Redesigning a nanobody against a DUF2262 domain-containing protein

The target, a DUF2262 domain-containing protein from Bacillota: MSNIKYNEKEEAYELPYKLWDTSQTVRFYVESEEEIMKHLSVIAQKLAKLDGSRQHIAEQIIDDGFYEGSDAEALAKVLELRNVYVDLDDEDIVVCFETGTDDGYMKDFISVELFADMFEIIDWVNS

The starting binder, a nanobody: QVQLQESGGGLVQPGGSLRLSCAASGTDIRKSAIGWYRQAPGKERELVASIFRFRYKKYAESVEGRFTISRDNVKNTLYLQMNSLKPEDTAMYYCRDLRTRSWGQGTQVTVSS

Computed backbone of the complex, before any changes:
């Protein structure tokens, strides 16, 4: 296994992973490295789905009203991956990232969750 | 359909503690994204703390280390434990379901000597 590091401030493990052709620090909110290894195959599958779903996620952001334009391809090109993380409880696994910006391309800052093969949008920004 | 009712606010001296509760109905908080916001007089509403599907929690920088968000799945209730309270924590505190974007009515917290 490669360069897993523990982030004491976040109380999470970190692993570099390539997403949308960029290197990301993926955080794992788990009790131990063993939890990551136990679910490694499912985690990899979910990260691969996120990696392949940039256009689909942009379409969903537009459909949910968080982007004022209608051009999903244009949105997909500027979408940022911030705070990419994996969270789990027993056998349930979620992959999530945050996107948007203070001066950004989007109306609000949001989280996008991948759970049970579905992408869901969570609006937690002050508005 | 979703209804959120906050309670536990009040008047407290600096350095004191309060525990806010948010009773939820019409939604299951066990695996929901739900959080606390606050609005001080003359300011915009701001995120204080949120708890996401499982273990991930997010805190505003100004409250990190002092406030703790948690939930009781049996009572379908979200909590905010507020310790080491400061005058700048004075605000109306609101519970919000982050998926449905539903708001509670709020509970007042006043920190004053």
């Amino acid at each position: 296994m490669s360069n897993i590091k523990y982030n004491e401030k976040e109380e999470a493990y970190e692993l570099p992973y390539k997403l949308w052709d960029t290197s990301q620090t993926v955080r794992f909110y788990v009790e131990s490295e063993e939890e990551i290894m136990k679910h490694l195959s499912v985690i990899a599958q979910k990260l691969a789905k996120l990696d392949g779903s940039r256009q689909h996620i942009a379409e969903q952001i537009i459909d949910d009203g968080f982007y004022e334009g209608s051009d999903a391809e244009a949105l997909a090109k500027v979408l940022e991956l911030r705070n990419v993380y994996v969270d789990l409880d027993d056998e349930d696994i979620v992959v999530c990232f945050e996107t948007g910006t203070d001066d950004g391309y989007m109306k609000d800052f949001i989280s996008v969750e991948l759970f049970a093969d579905m992408f869901e949008i969570i609006d937690w920004v002050n508005s | 359909q979703v209804q959120l009712q906050e309670s536990g606010g009040g008047l407290v001296q600096p350095g004191g503690s309060l525990r806010l509760s948010c009773a939820a109905s019409g939604t299951d908080i066990r695996k929901s994204a739900i959080g606390w916001y606050r609005q001080a007089p003359g300011k915009e509403r701001e995120l204080v703390a949120s708890i996401f599907r499982f273990r991930y929690k997010k805190y505003a920088e100004s409250v990190e280390g002092r406030f703790t968000i948690s939930r009781d799945n049996v009572k379908n209730t979200l909590y905010l434990q507020m310790n080491s309270l400061k005058p700048e924590d004075t605000a109306m505190y609101y519970c919000r379901d982050l998926r449905t974007r539903s708001w509670g009515q709020g509970t007042q917290v006043t920190v004053s000597s």

The site is mostly β-strand and loop. The target's hydrophobic V94, F115, I122 and W124 lie among acidic residues such as D87, D92, E98, E113, E120 and D123, and the binder meets them chiefly through CDR2 and CDR3. Numbering is sequential along each chain, with no antibody scheme.

Every structure and outcome here is computed, not measured in a laboratory. Each trial is compared with the baseline, the best design so far.

Trial 1. F52I/Y56F changes the binder's CDR2, where F52 rests on the target's I122 and W124, and Y56 touches Y29 and Y85 while hydrogen bonding to N83 and E98. Predicted binding goes up, and this becomes the baseline. I52 keeps both partners, while F56 loses the hydroxyl's bonds and reaches W124. Packing around that tryptophan may improve, though this trial cannot apportion the credit.

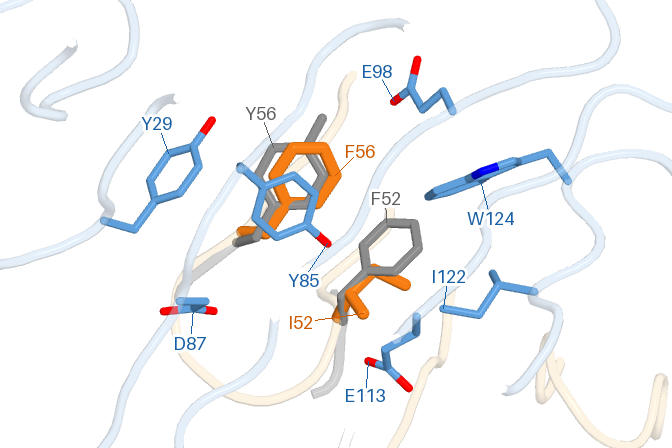
F52I/Y56F near the target's Y29, Y85, I122 and W124, with old side chains gray, new ones orange and target residues blue. The close-ups each come from a single predicted structure, whose polar contacts are dashed; a bond that most other predictions lack is treated as absent in the text.

Trial 2. R96H/R101L replaces CDR3 arginines that both form salt bridges with the target's D123; R101 also touches F66. The variant's computed binding is far worse, and the model cannot place it reliably. Lost charge pairing may contribute, but either change could be responsible.

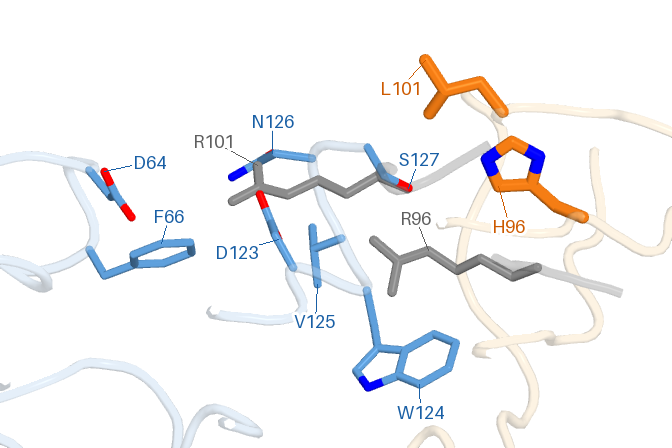
R96H/R101L near the target's F66 and D123.

Trial 3. K31Y/F54R alters CDR1's K31, which pairs with the target's D92, and CDR2's F54, which lies against D87, L88, D89, D92 and V94. It is expected to lower affinity sharply, and no dependable complex emerges. The lost salt bridge, the lost ring or both may explain this.

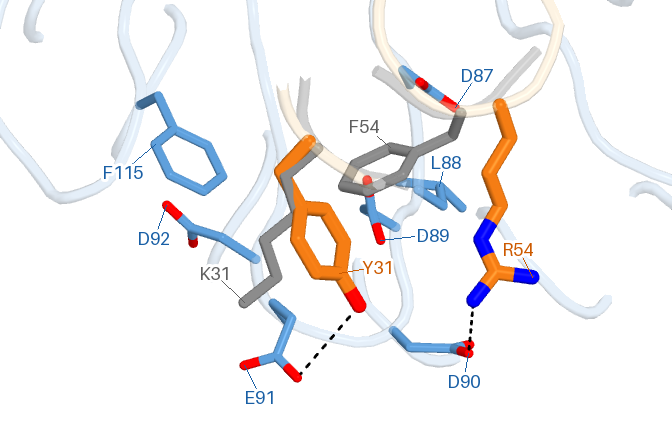
K31Y/F54R near the target's D87, L88, D89 and D92.

Trial 4. F56Y restores the hydroxyl to a binder ring that touches the target's Y29, Y85 and W124. The modelled complex is about as tight as before, so the baseline keeps F56. Hydrogen bonds to N83 and E98 return, perhaps only repaying the cost of displacing water. With position 56 about neutral, the first trial's gain probably comes from F52I.

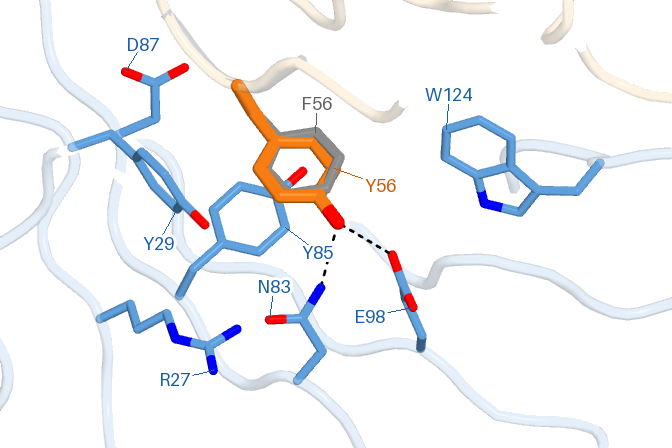
F56Y near the target's Y29, N83, Y85, E98 and W124.

Trial 5. R53G removes a CDR2 side chain that lies along the target's V94 and F115 and forms salt bridges with E113 and E120. Predicted affinity falls steeply, leaving no trustworthy structure. Arginine offers a nonpolar stem and a charged tip, which seems to suit this mixed patch; glycine supplies neither.

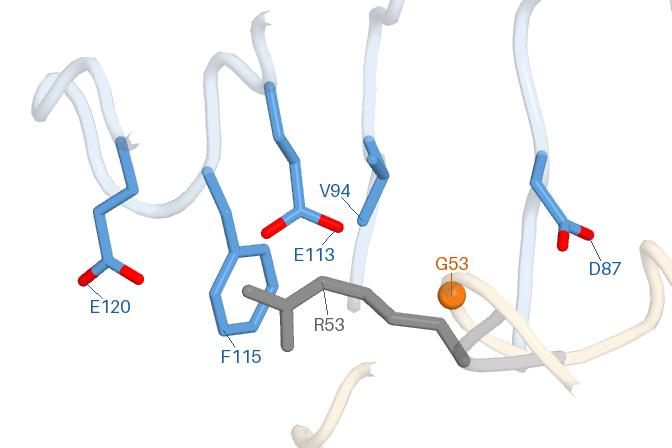
R53G near the target's V94, E113, F115 and E120.

Trial 6. A33I/F56L changes CDR1's A33, which touches the target's I122, and the F56 ring beside Y29, Y85 and W124. Modelled engagement fades markedly. I33 reaches both I122 and W124, but L56 loses W124 and its backbone bond to D87, and the binder's I52 slips off I122. Crowding at 33 or the missing ring at 56 could be the cause.

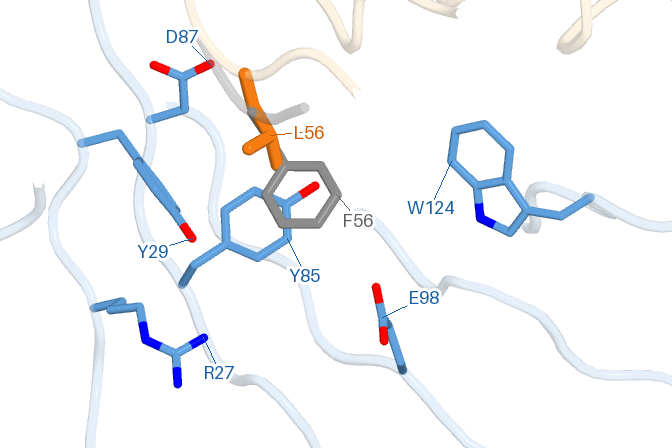
F56L, one of this trial's changes, near the target's Y29, Y85 and W124.

Trial 7. R96Y replaces the CDR3 arginine that bonds to both the side chain and backbone of the target's D123. Predicted binding drops far below the baseline, and the binder's placement becomes uncertain. In this sequence, tyrosine apparently cannot make up for those bonds.

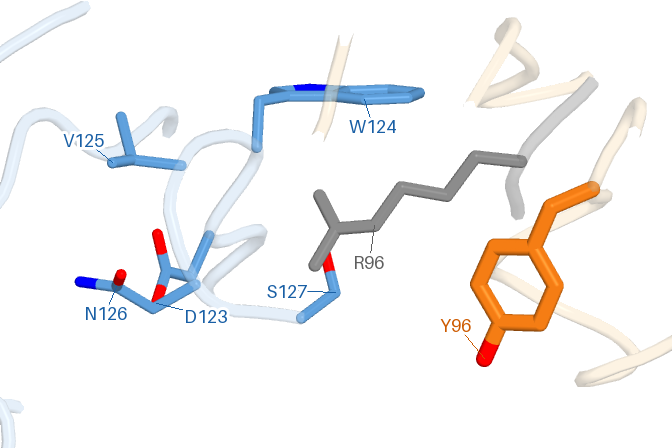
R96Y near the target's D123, W124 and V125.

Trial 8. R99I changes a CDR3 arginine that forms salt bridges with the target's E113 and E120. Its computed binding is better, and it becomes the baseline. I99 settles against I122, and the binder's F54 gains contact with F115. Since R53 already pairs with the same glutamates, hydrophobic packing may be worth more here than another positive charge.

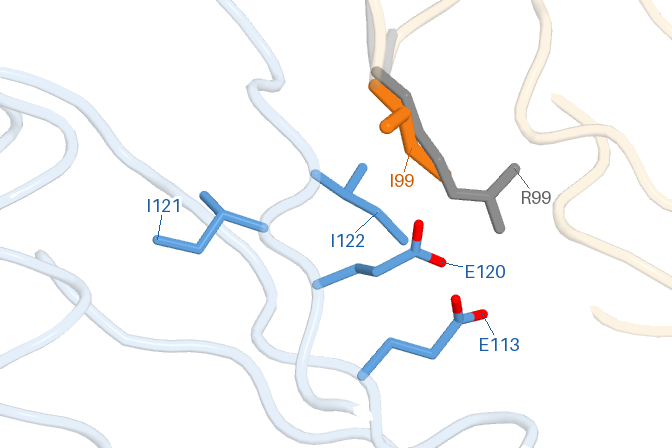
R99I near the target's E113, E120 and I122.

Trial 9. S50Q lengthens a small CDR2 residue tucked against the target's W124. It is expected to reduce affinity greatly. Q50 only grazes the tryptophan, and the binder's I52 and F56 both lose contact with it. The longer polar side chain probably disrupts the fit around this ring.

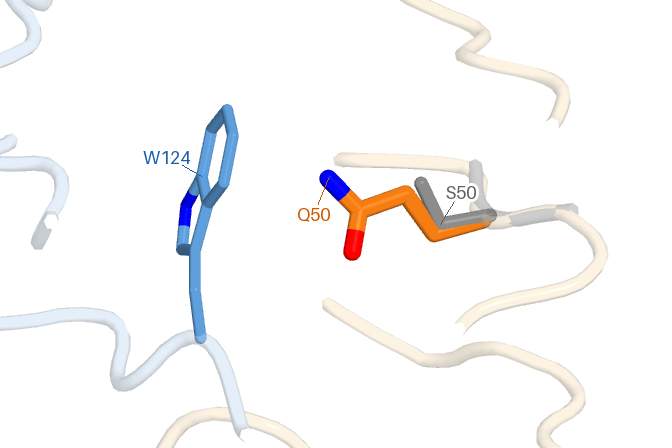
S50Q near the target's W124.

Trial 10. I99L swaps the binder's isoleucine, which rests on the target's I122, for its isomer. The modelled complex is weaker, so I99 stays. L99 lies against E120 instead of I122. Branching close to the backbone seems to put isoleucine's bulk where the hydrophobic partner is.

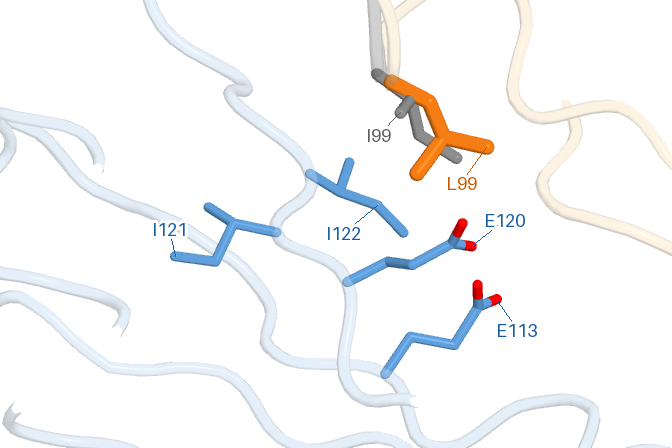
I99L near the target's E120 and I122.

Trial 11. R53L/R55N replaces neighboring CDR2 arginines. R53 spans the target's V94, F115, E113 and E120, while R55 pairs with E35 and bonds to the backbones of Y29 and L88. Predicted affinity falls heavily, with no credible docked structure. Shorter, neutral residues presumably cannot maintain this network, though their separate effects are unknown.

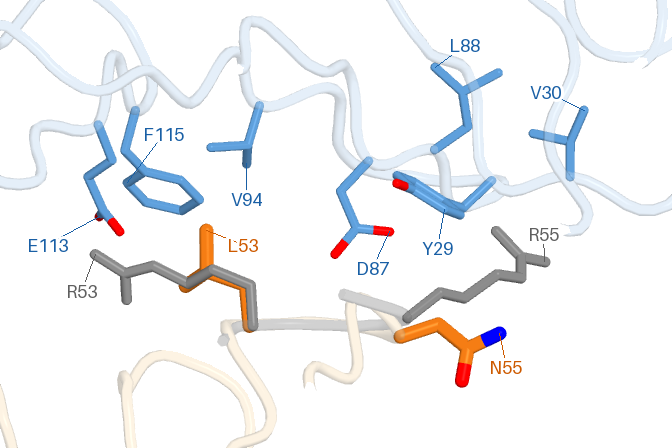
R53L/R55N near the target's Y29, L88, V94, E113 and F115.

Trial 12. R96Y is now tried on the baseline containing I99, where R96 bonds to the target's D123 and also touches V125. Modelled engagement intensifies, and this becomes the baseline. Y96 gives up D123 and rests on V125, while the framework's Y37 shifts its hydrogen bond from the backbone of W124 to that of V125.

Only R99I separates this variant from the one in trial 7. It may seat CDR3 so that a ring at 96 can use V125, although the contacts do not establish this. A change's value can depend on its neighbors.

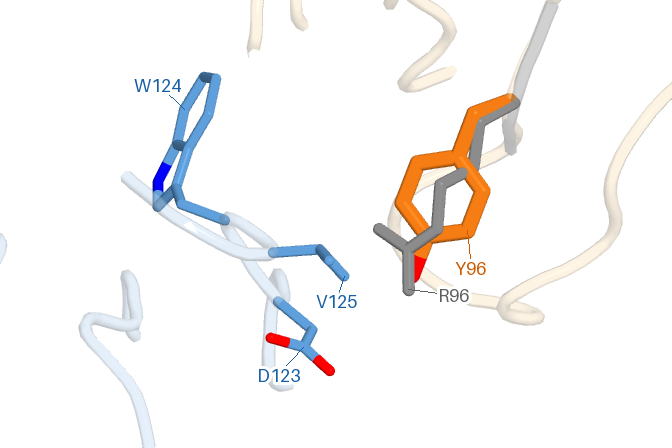
R96Y near the target's D123, W124 and V125.

Trial 13. R101T shortens a CDR3 residue that lies against the target's F66 and D123. Predicted binding goes down sharply, and the model finds no convincing arrangement. Threonine probably lacks the reach to cover F66, and it removes positive charge near D123.

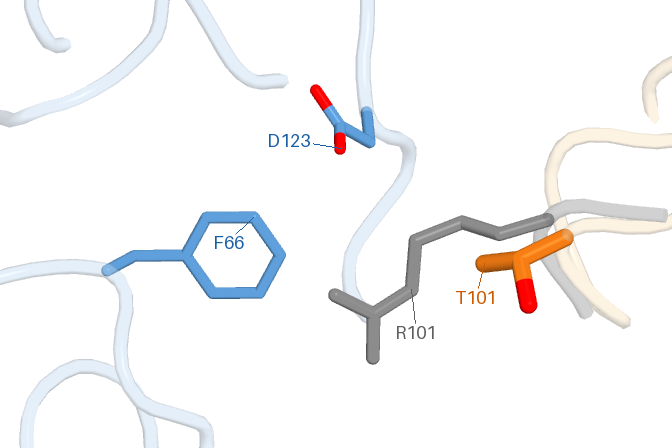
R101T, laid onto the earlier design's pose, near the target's F66 and D123.

Trial 14. I52L/F56Y changes the binder's I52, on the target's I122 and W124, and F56, on Y29, Y85 and W124. Computed binding is worse, and the baseline stands. L52 keeps its partners, while Y56 bonds to N83 and E98 but leaves W124. The earlier neutrality of F56Y casts suspicion on leucine, without isolating it.

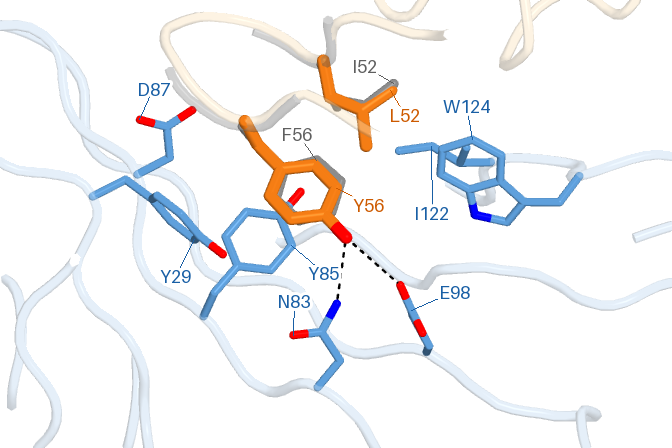
I52L/F56Y near the target's N83, E98, I122 and W124.

Trial 15. I52L alone changes the branching of the CDR2 side chain against the target's I122 and W124. It is expected to lower affinity, so I52 remains. Leucine can thus account for the previous decline. Its partners are unchanged, so the contacts give no explanation, though a subtler difference in shape is plausible.

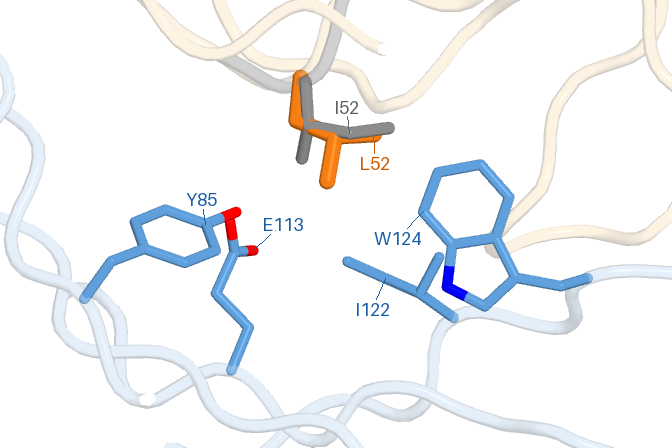
I52L near the target's I122 and W124.

Trial 16. R53V puts a short hydrophobic residue in place of the binder arginine that covers the target's V94 and F115 and pairs with E113. The modelled complex is much weaker, and its geometry is unreliable. Like glycine, valine probably lacks the length and charge needed here.

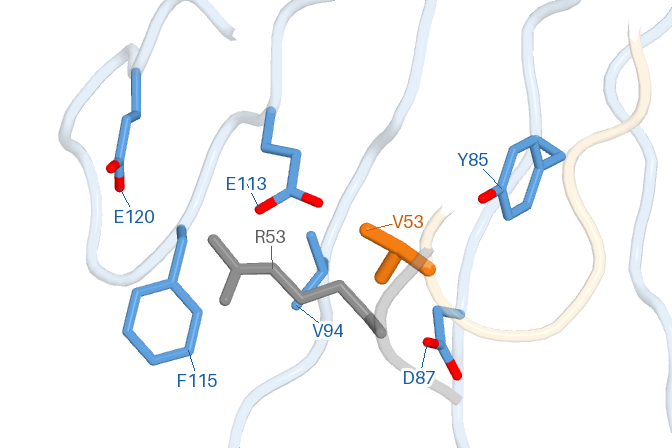
R53V near the target's V94, E113 and F115.

Trial 17. R53Y/K58R changes the same arginine together with CDR2's K58, which pairs with the target's E98 and touches W124. Predicted affinity falls substantially. Y53 retains the packing but offers E113 a hydrogen bond in place of a salt bridge. R58 stays on W124 and loses E98, while the binder's F56 leaves W124. Weaker charge pairing is a plausible cause, but neither change is isolated.

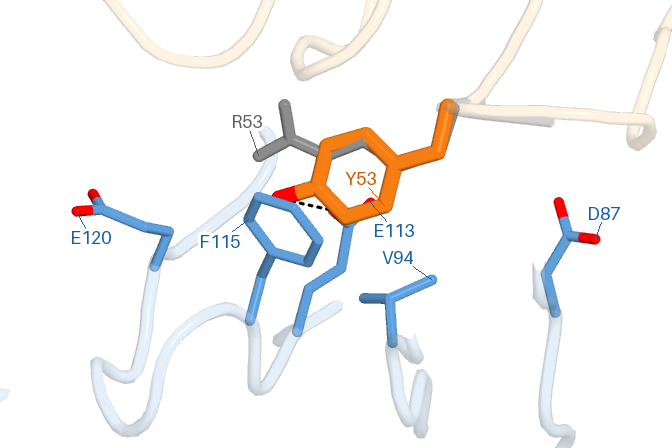
R53Y, one of this trial's changes, near the target's V94, E113 and F115.

The best design is the baseline from trial 12, carrying F52I/Y56F/R96Y/R99I. Its interface is confidently modelled, and it is predicted to bind far better than the starting nanobody.

Its sequence: QVQLQESGGGLVQPGGSLRLSCAASGTDIRKSAIGWYRQAPGKERELVASIIRFRFKKYAESVEGRFTISRDNVKNTLYLQMNSLKPEDTAMYYCYDLITRSWGQGTQVTVSS

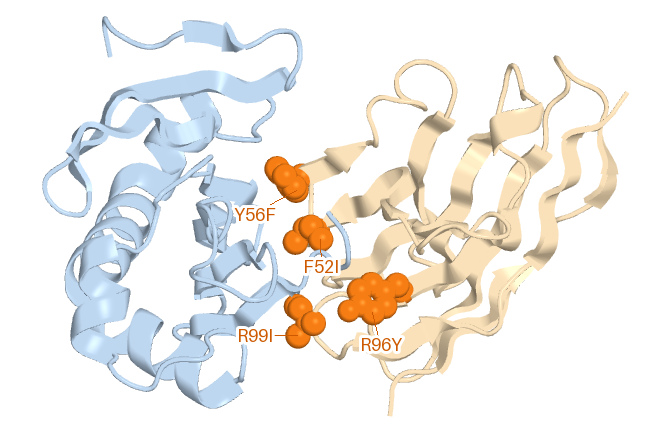
The final complex, with the target pale blue, the binder pale orange and side chains that differ from the start as orange spheres.

Against this target, the predictions favor closely fitted hydrophobic side chains over its I122, W124 and V125. On the binder, that means isoleucine rather than leucine at 52 and 99, a small serine at 50, and tyrosine at 96 provided I99 is present. At 56, phenylalanine and tyrosine fare about equally where compared directly.

Around that patch, the predictions favor keeping the binder's R53 beside the target's E113 and F115, and R101 beside F66 and D123. The binder's K31, A33, F54, R55 and K58 are also best kept, though they are only ever changed in pairs with another residue. The main things to avoid are shortening the arginines at 53 and 101, crowding the target's W124, and assuming that every salt bridge on this acidic surface is worth more than good packing.